Mutating a minibinder against an Aminiphilus DUF1667 protein

The starting design is a 69-residue minibinder that lays its fourth strand along a strand of the target, a DUF1667 domain-containing protein from Aminiphilus, while its two helices cover an adjoining patch. All structures and binding outcomes here come from prediction, and none has been measured.

Target: MSGARLVSRLEFLCVICPNGCDLVVAVEGTSPPKVLDVTGHRCPRGVDYAVSEVECPLRSIASSVRIQCGEMPLASVRTDRPIPLNSVFGVMEELRRCVAEAPVRIGDVLLEHAAGTVCRILVTRNVERLEKGGCQKG

Starting design: MRAEKDGYILVVEFAPAMPPDKQWYVIVTNKKGQIIIFEKKTEKDAEKMVYVLLKKDLKKFARQYFPPQ

This is the structural model for those sequences.
Amino acid sequence: MSGARLVSRLEFLCVICPNGCDLVVAVEGTSPPKVLDVTGHRCPRGVDYAVSEVECPLRSIASSVRIQCGEMPLASVRTDRPIPLNSVFGVMEELRRCVAEAPVRIGDVLLEHAAGTVCRILVTRNVERLEKGGCQKG
Amino acid sequence: MRAEKDGYILVVEFAPAMPPDKQWYVIVTNKKGQIIIFEKKTEKDAEKMVYVLLKKDLKKFARQYFPPQ
């Protein structure tokens, strides 16, 4: 790890405060990156937000999961907690490959450890089972 | 509330099963159908976020929030 050499300036849209402040953040380009200064401070929470975005960005995501034998082919799902940005791609790829059996109900846990994280994947839409001959299980 | 801009879809929805301080979703959907959720305490807070996003550069916001494509 090299010492501090050059300060990068990053701009973030702060979506926590209702003002929508454009934050300018001075960042030391070390590994891991470190916040040196935050300006645009009309948002008291904006400083904490900027530090989090630089040092440990988190995301809550939603997706769709394929539903076998469902009245609809997809059900909406979401993460049950914020996850690291660097895990989001892995979670999205795992969900792209996921197939669940109808019925599913809002709040059902489809995955307990999405992409090796502690994150659970929750169903956010009911999908009822299709009982007609269109449901072929083998 | 629903808005579309630059291929992104912004929706405000009520989620009654969430804790009282997180019952209002701002749902942001990108051109690939990937979805990020923001939880707000009130409908007005969620609507304000949508208005902020409509005034700002959504492509820059998307690069901040969605993983690299």
């Amino acid at each position: 790890m090299s010492g501090a050499r050059l300060v990068s300036r990053l701009e973030f849209l702060c979506v926590i405060c209702p003002n929508g402040c454009d934050l300018v953040v001075a960042v030391e380009g070390t590994s891991p990156p470190k916040v040196l200064d935050v300006t645009g401070h009309r948002c008291p929470r904006g400083v904490d937000y900027a530090v989090s975005e630089v040092e440990c960005p988190l995301r809550s995501i939603a997706s769709s999961v394929r539903i076998q034998c469902g009245e609809m082919p997809l059900a909406s799902v979401r993460t049950d907690r914020p996850i690291p940005l660097n895990s989001v791609f892995g979670v999205m790829e795992e969900l792209r490959r996921c197939v669940a059996e109808a019925p599913v109900r809002i709040g059902d846990v489809l995955l307990e450890h999405a992409a090796g994280t502690v994150c659970r994947i929750l169903v956010t839409r009911n999908v009822e089972r299709l009982e007609k001959g269109g449901c072929q299980k083998g | 509330m629903r808005a579309e801009k630059d291929g992104y879809i912004l929706v405000v929805e009520f989620a009654p099963a969430m804790p009282p301080d997180k019952q209002w979703y701002v749902i942001v959907t990108n051109k690939k159908g990937q979805i990020i959720i923001f939880e707000k305490k009130t409908e007005k807070d969620a609507e304000k976020m949508v208005y902020v996003l409509l005034k700002k550069d959504l492509k820059k916001f998307a690069r901040q929030y969605f993983p690299p494509q």

Binder Ile35 and Ile37 pair through their backbones with target Ala62 and Ser60. Nearby, binder Phe38, Met49 and Phe61 gather around target Val15, while binder Tyr25 and Glu39 meet target Arg78. Each mutant is built on the running best and compared with it.

The first mutation, K40Y, replaces a fourth-strand lysine that hydrogen bonds to the backbone of target Val15. It is predicted to stabilize the complex and is kept. Tyrosine preserves that bond, and binder Met18 and Asp45 gain contacts with target Arg78 and Pro18, although binder Val52 leaves target Leu13. The rigid ring may hold the bond in place better than flexible lysine.

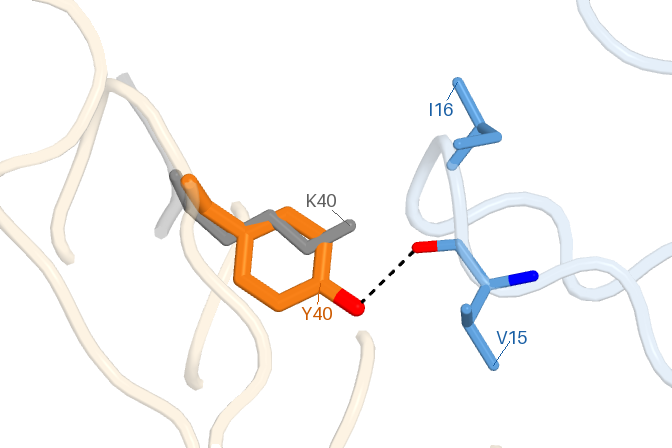
K40Y beside target Val15 and Ile16, with the old side chain gray, the new one orange and target residues blue. Dashes in these pictures mark polar contacts in a single prediction; a bond that most other predictions lack is treated as absent in the text.

In the second helix, Y65I changes a tyrosine that rests against target Val15 and Arg59 and bonds to the latter through its backbone. A large stabilization is predicted, making this the running best. Isoleucine retains only the backbone bond, so the contacts do not explain the gain.

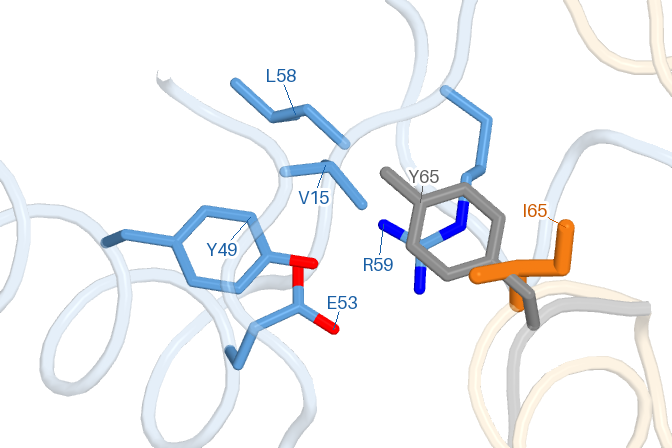
Y65I with target Val15, Tyr49, Glu53 and Arg59.

Y40V returns to the tyrosine bonded to the backbone of target Val15. This mutant is predicted to destabilize the complex, so Tyr40 stays. Valine makes no lasting contact, and binder Asp45 and Pro67 lose target Pro18 and Phe89. The position probably needs a long side chain that can donate a hydrogen bond.

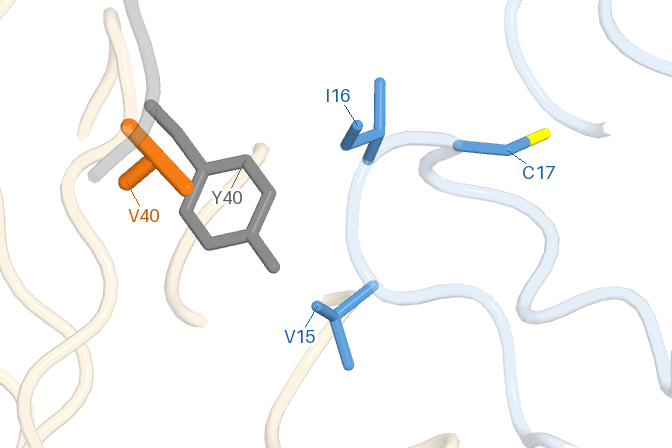
Y40V near target Val15, Ile16 and Cys17.

I35S alters a strand residue that touches target Ala62 and pairs with its backbone. Predicted stability is about the same, and the mutation is not adopted. Serine keeps both interactions, which suggests that the main chain does most of the work here.

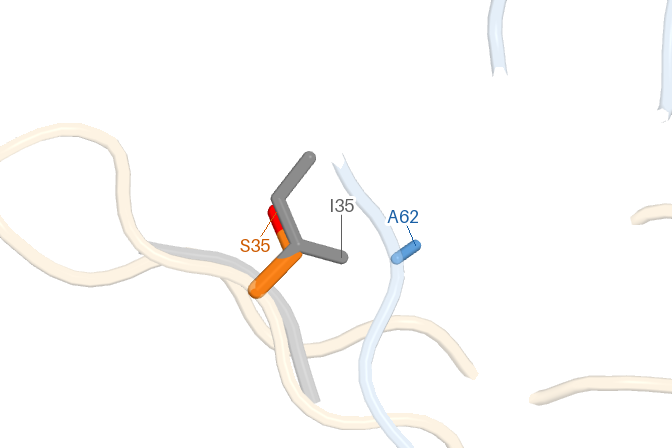
I35S next to target Ala62.

The next mutant combines M18E, Y25R and N30D. Binder Met18, in a loop, and Tyr25, in the third strand, both touch target Arg78, while binder Asn30 has no regular partner on the target. Together they are predicted to destabilize the complex and are dropped. Glu18 forms a salt bridge with Arg78, but Arg25 puts a positive charge beside it, and binder Ile37 and Pro67 lose some packing. Repulsion is a plausible cause, though no single mutation can be blamed.

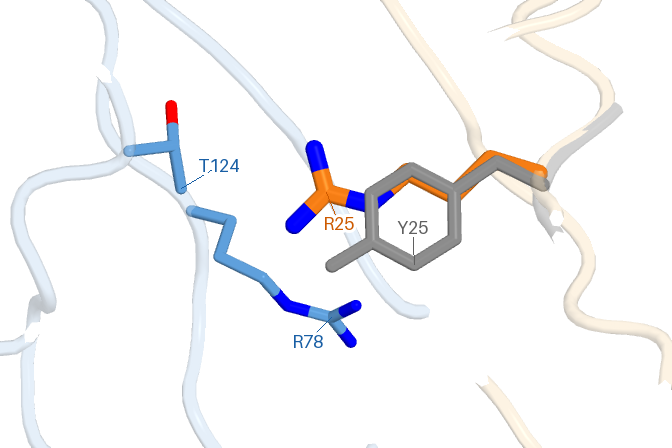
Y25R with target Arg78 and Thr124.

In the first helix, D45S replaces an aspartate lying against target Pro18. The prediction is essentially neutral, and Asp45 remains. Serine touches the same proline, so the negative charge appears dispensable.

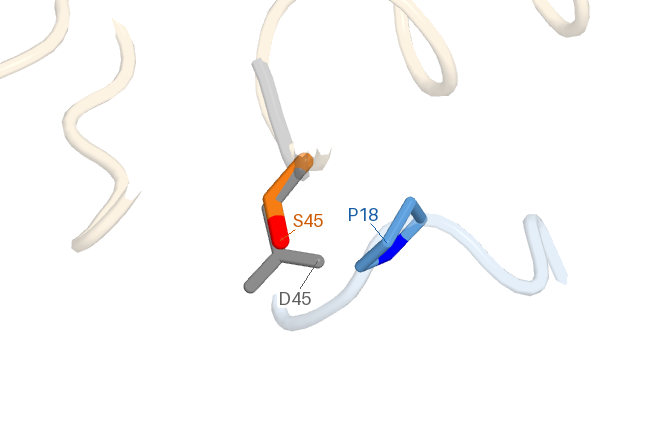
D45S beside target Pro18.

F61L changes the second-helix phenylalanine that spans target Leu13 and Val15. Destabilization is predicted, and the running best stands. Leucine reaches only Leu13, so it is probably too small to cover both hydrophobic residues.

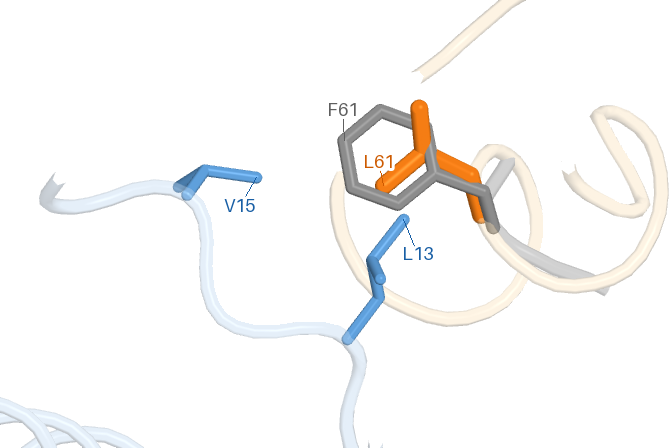
F61L with target Leu13 and Val15.

F61D puts aspartate in place of that same ring over target Leu13 and Val15. It is predicted to destabilize the complex severely, and Phe61 stays. Again only the Leu13 contact survives. The extra penalty likely comes from stripping water off a carboxylate against a nonpolar surface.

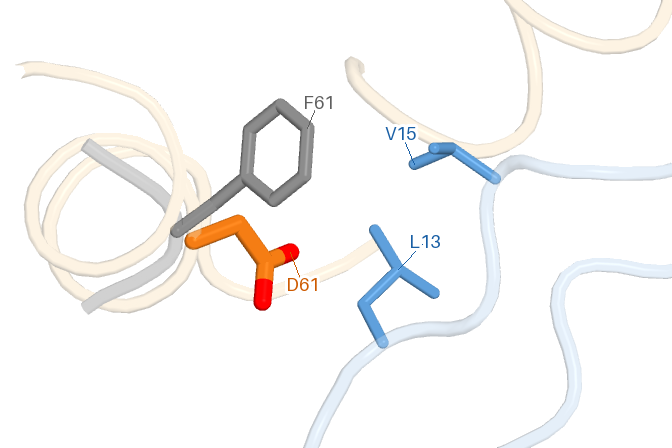
F61D with target Leu13 and Val15.

Y25M replaces the tyrosine that leans on target Arg78 and hydrogen bonds to it. This mutation is predicted to stabilize the complex and joins the running best. Methionine gives up the bond but keeps the packing. A flexible, uncharged chain may fit along the arginine more easily than a stiff ring.

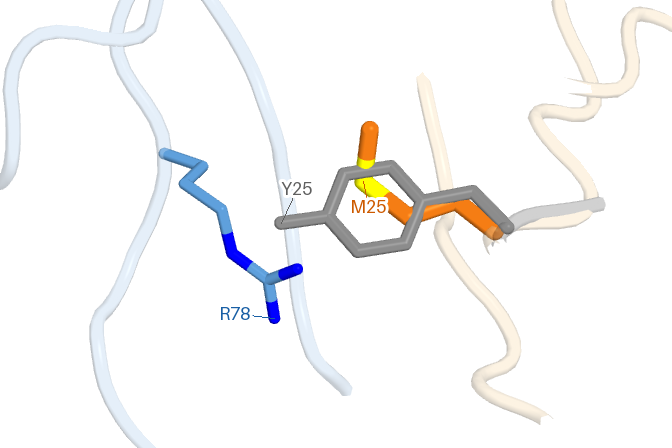
Y25M against target Arg78.

I65W swaps the isoleucine whose only contact is a backbone bond to target Arg59. Predicted stability hardly moves, so Ile65 is retained. Tryptophan keeps the bond and reaches target Val15, but binder Phe61 shifts from Val15 to target Phe12, and binder Ile36 and Gln64 each give up an interaction. Gains and losses may cancel. Since tryptophan is tolerated, bulk alone is unlikely to explain why tyrosine fares worse.

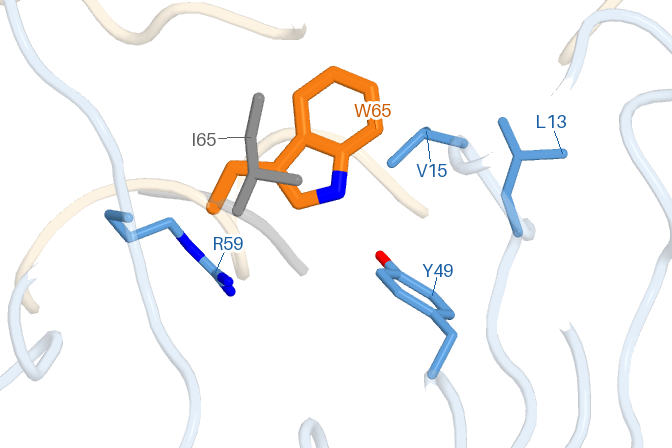
I65W among target Leu13, Val15, Tyr49 and Arg59.

On the fourth strand, F38L changes another phenylalanine touching target Val15. The complex is predicted to be about as stable as before, and Phe38 stays. Leucine still meets Val15, so an aromatic ring seems optional here.

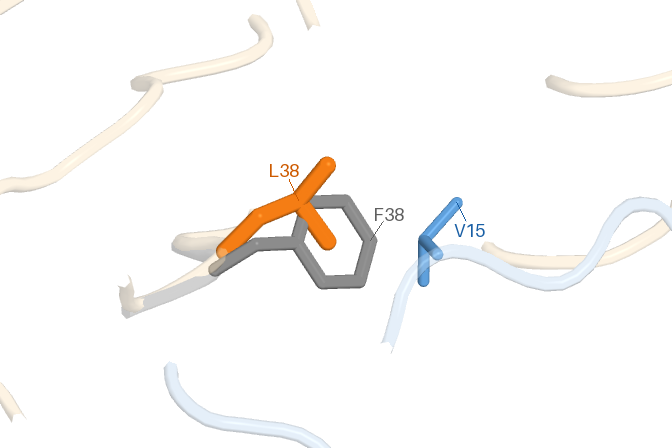
F38L beside target Val15.

I37H alters the strand residue that pairs with target Ser60 and nestles against Ser60, Ile61, Ala62 and Arg78. The mutant is predicted to destabilize the complex and is set aside. Histidine holds the backbone bond but loses Ala62 and Arg78, and binder Met25 and Glu39 also let go of that arginine. The polar ring probably disrupts the cluster around it.

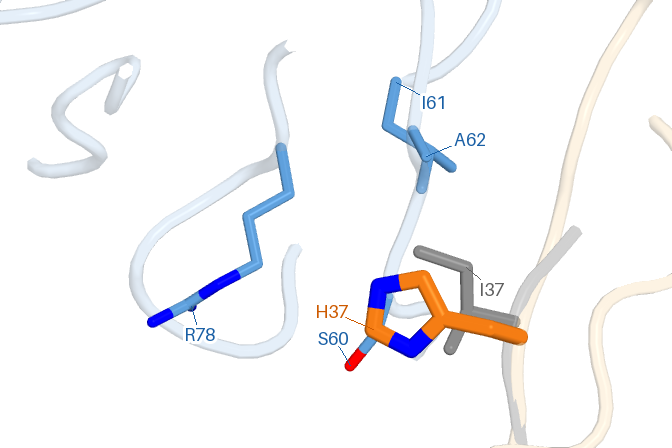
I37H with target Ser60, Ile61, Ala62 and Arg78.

Q64Y replaces a second-helix glutamine that touches target Phe12 and hydrogen bonds with target Leu13, Tyr49 and Arg59. No appreciable change in stability is predicted, and Gln64 remains. Tyrosine keeps all of these but the Tyr49 bond, which is apparently not essential. Binder Gln34 also slips off target Met92.

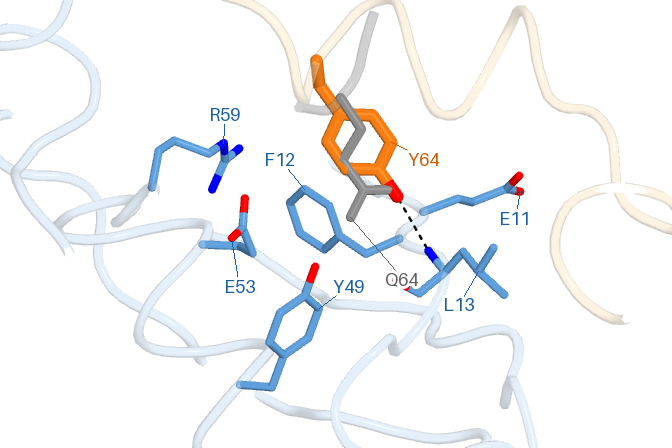
Q64Y among target Phe12, Leu13, Tyr49 and Arg59.

F38E revisits the strand phenylalanine on target Val15. It is predicted to destabilize the complex and is discarded. Glutamate only grazes target Val15 and Ile16, and among other rearrangements the backbone bond to target Ala62 passes from binder Ile35 to Gln34. A charge likely suits this hydrophobic spot poorly and unsettles the strand pairing.

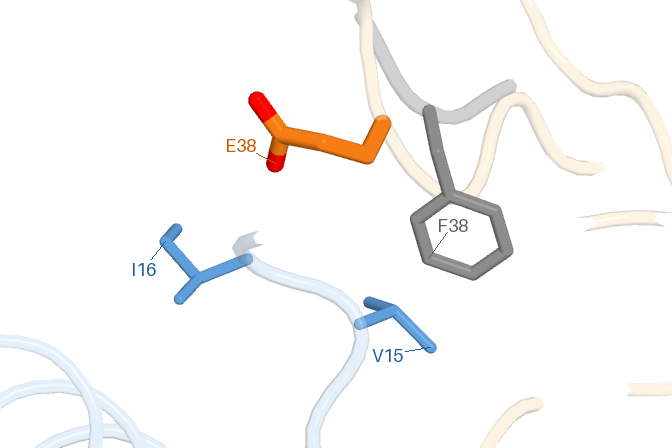
F38E near target Val15 and Ile16.

Q34L, I35S and E39D arrive together on the fourth strand, where Gln34 touches target Met92, Ile35 pairs with target Ala62 and Glu39 forms a salt bridge with target Arg78. The combination is predicted to stabilize the complex, and all three carry forward. Leu34 contacts target Val88 as well as Met92, Ser35 and Asp39 preserve the old interactions, and binder Met18 gains target Asp80. Wider hydrophobic contact by leucine is a reasonable explanation, given that I35S alone was neutral, but its share cannot be separated from that of E39D.

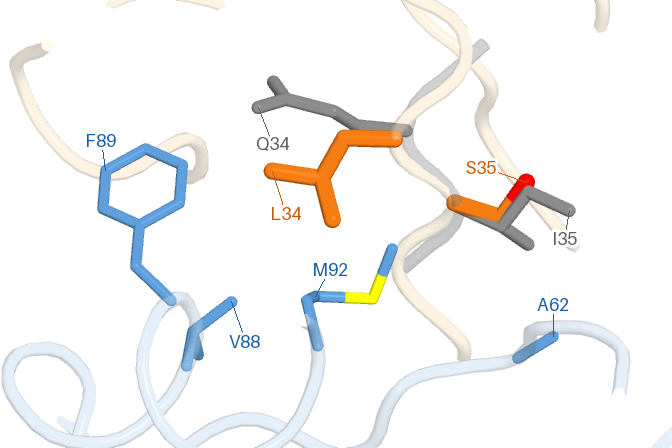
Q34L and I35S with target Ala62, Val88, Phe89 and Met92.

I37V shortens the isoleucine lying against target Ser60, Ile61, Ala62 and Arg78. Predicted stability is roughly unchanged, so Ile37 stays. Valine loses only Arg78. Unlike histidine, it is nonpolar and beta-branched, which may let it fit without disturbing its neighbors.

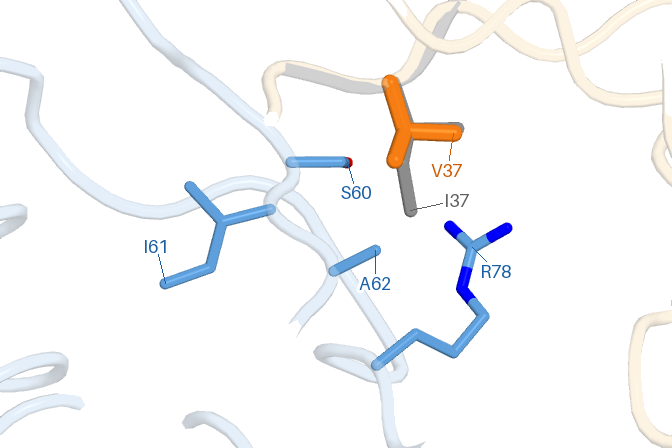
I37V with target Ser60, Ile61, Ala62 and Arg78.

The best design overall carries Y25M, Q34L, I35S, E39D, K40Y and Y65I. It is predicted to form a far more stable complex than the start, with a confidently modelled interface.

Final design: MRAEKDGYILVVEFAPAMPPDKQWMVIVTNKKGLSIIFDYKTEKDAEKMVYVLLKKDLKKFARQIFPPQ

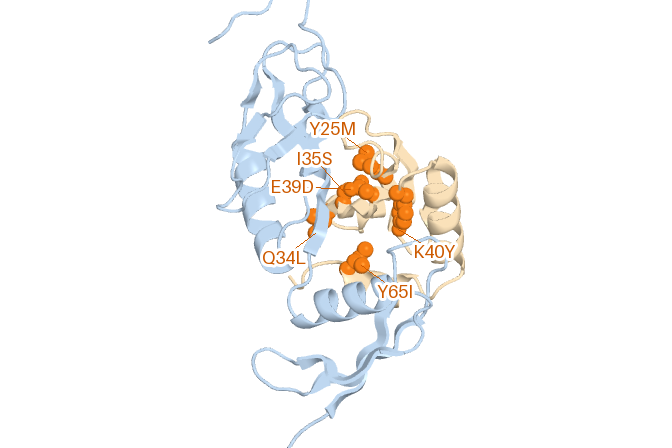
The final complex, with the target pale blue, the binder pale orange and side chains that differ from the start as orange spheres.

For this target, the predictions favor a binder strand paired with target Ser60 and Ala62, alongside hydrophobic cover for target Leu13 and Val15. On the binder, that means isoleucine or valine at 37, phenylalanine or leucine at 38, and phenylalanine at 61. They also favor tyrosine at 40 to reach the target backbone, isoleucine or tryptophan over tyrosine at 65, and methionine at 25 beside target Arg78. Leucine at 34 and aspartate at 39 are supported only as part of a group, while 35, 45 and 64 tolerate the substitutions tried.

The choices predicted to cost stability are an acid at binder position 38 or 61, a smaller side chain at 61, a short nonpolar one at 40, histidine at 37 and, less certainly, a positive charge facing target Arg78.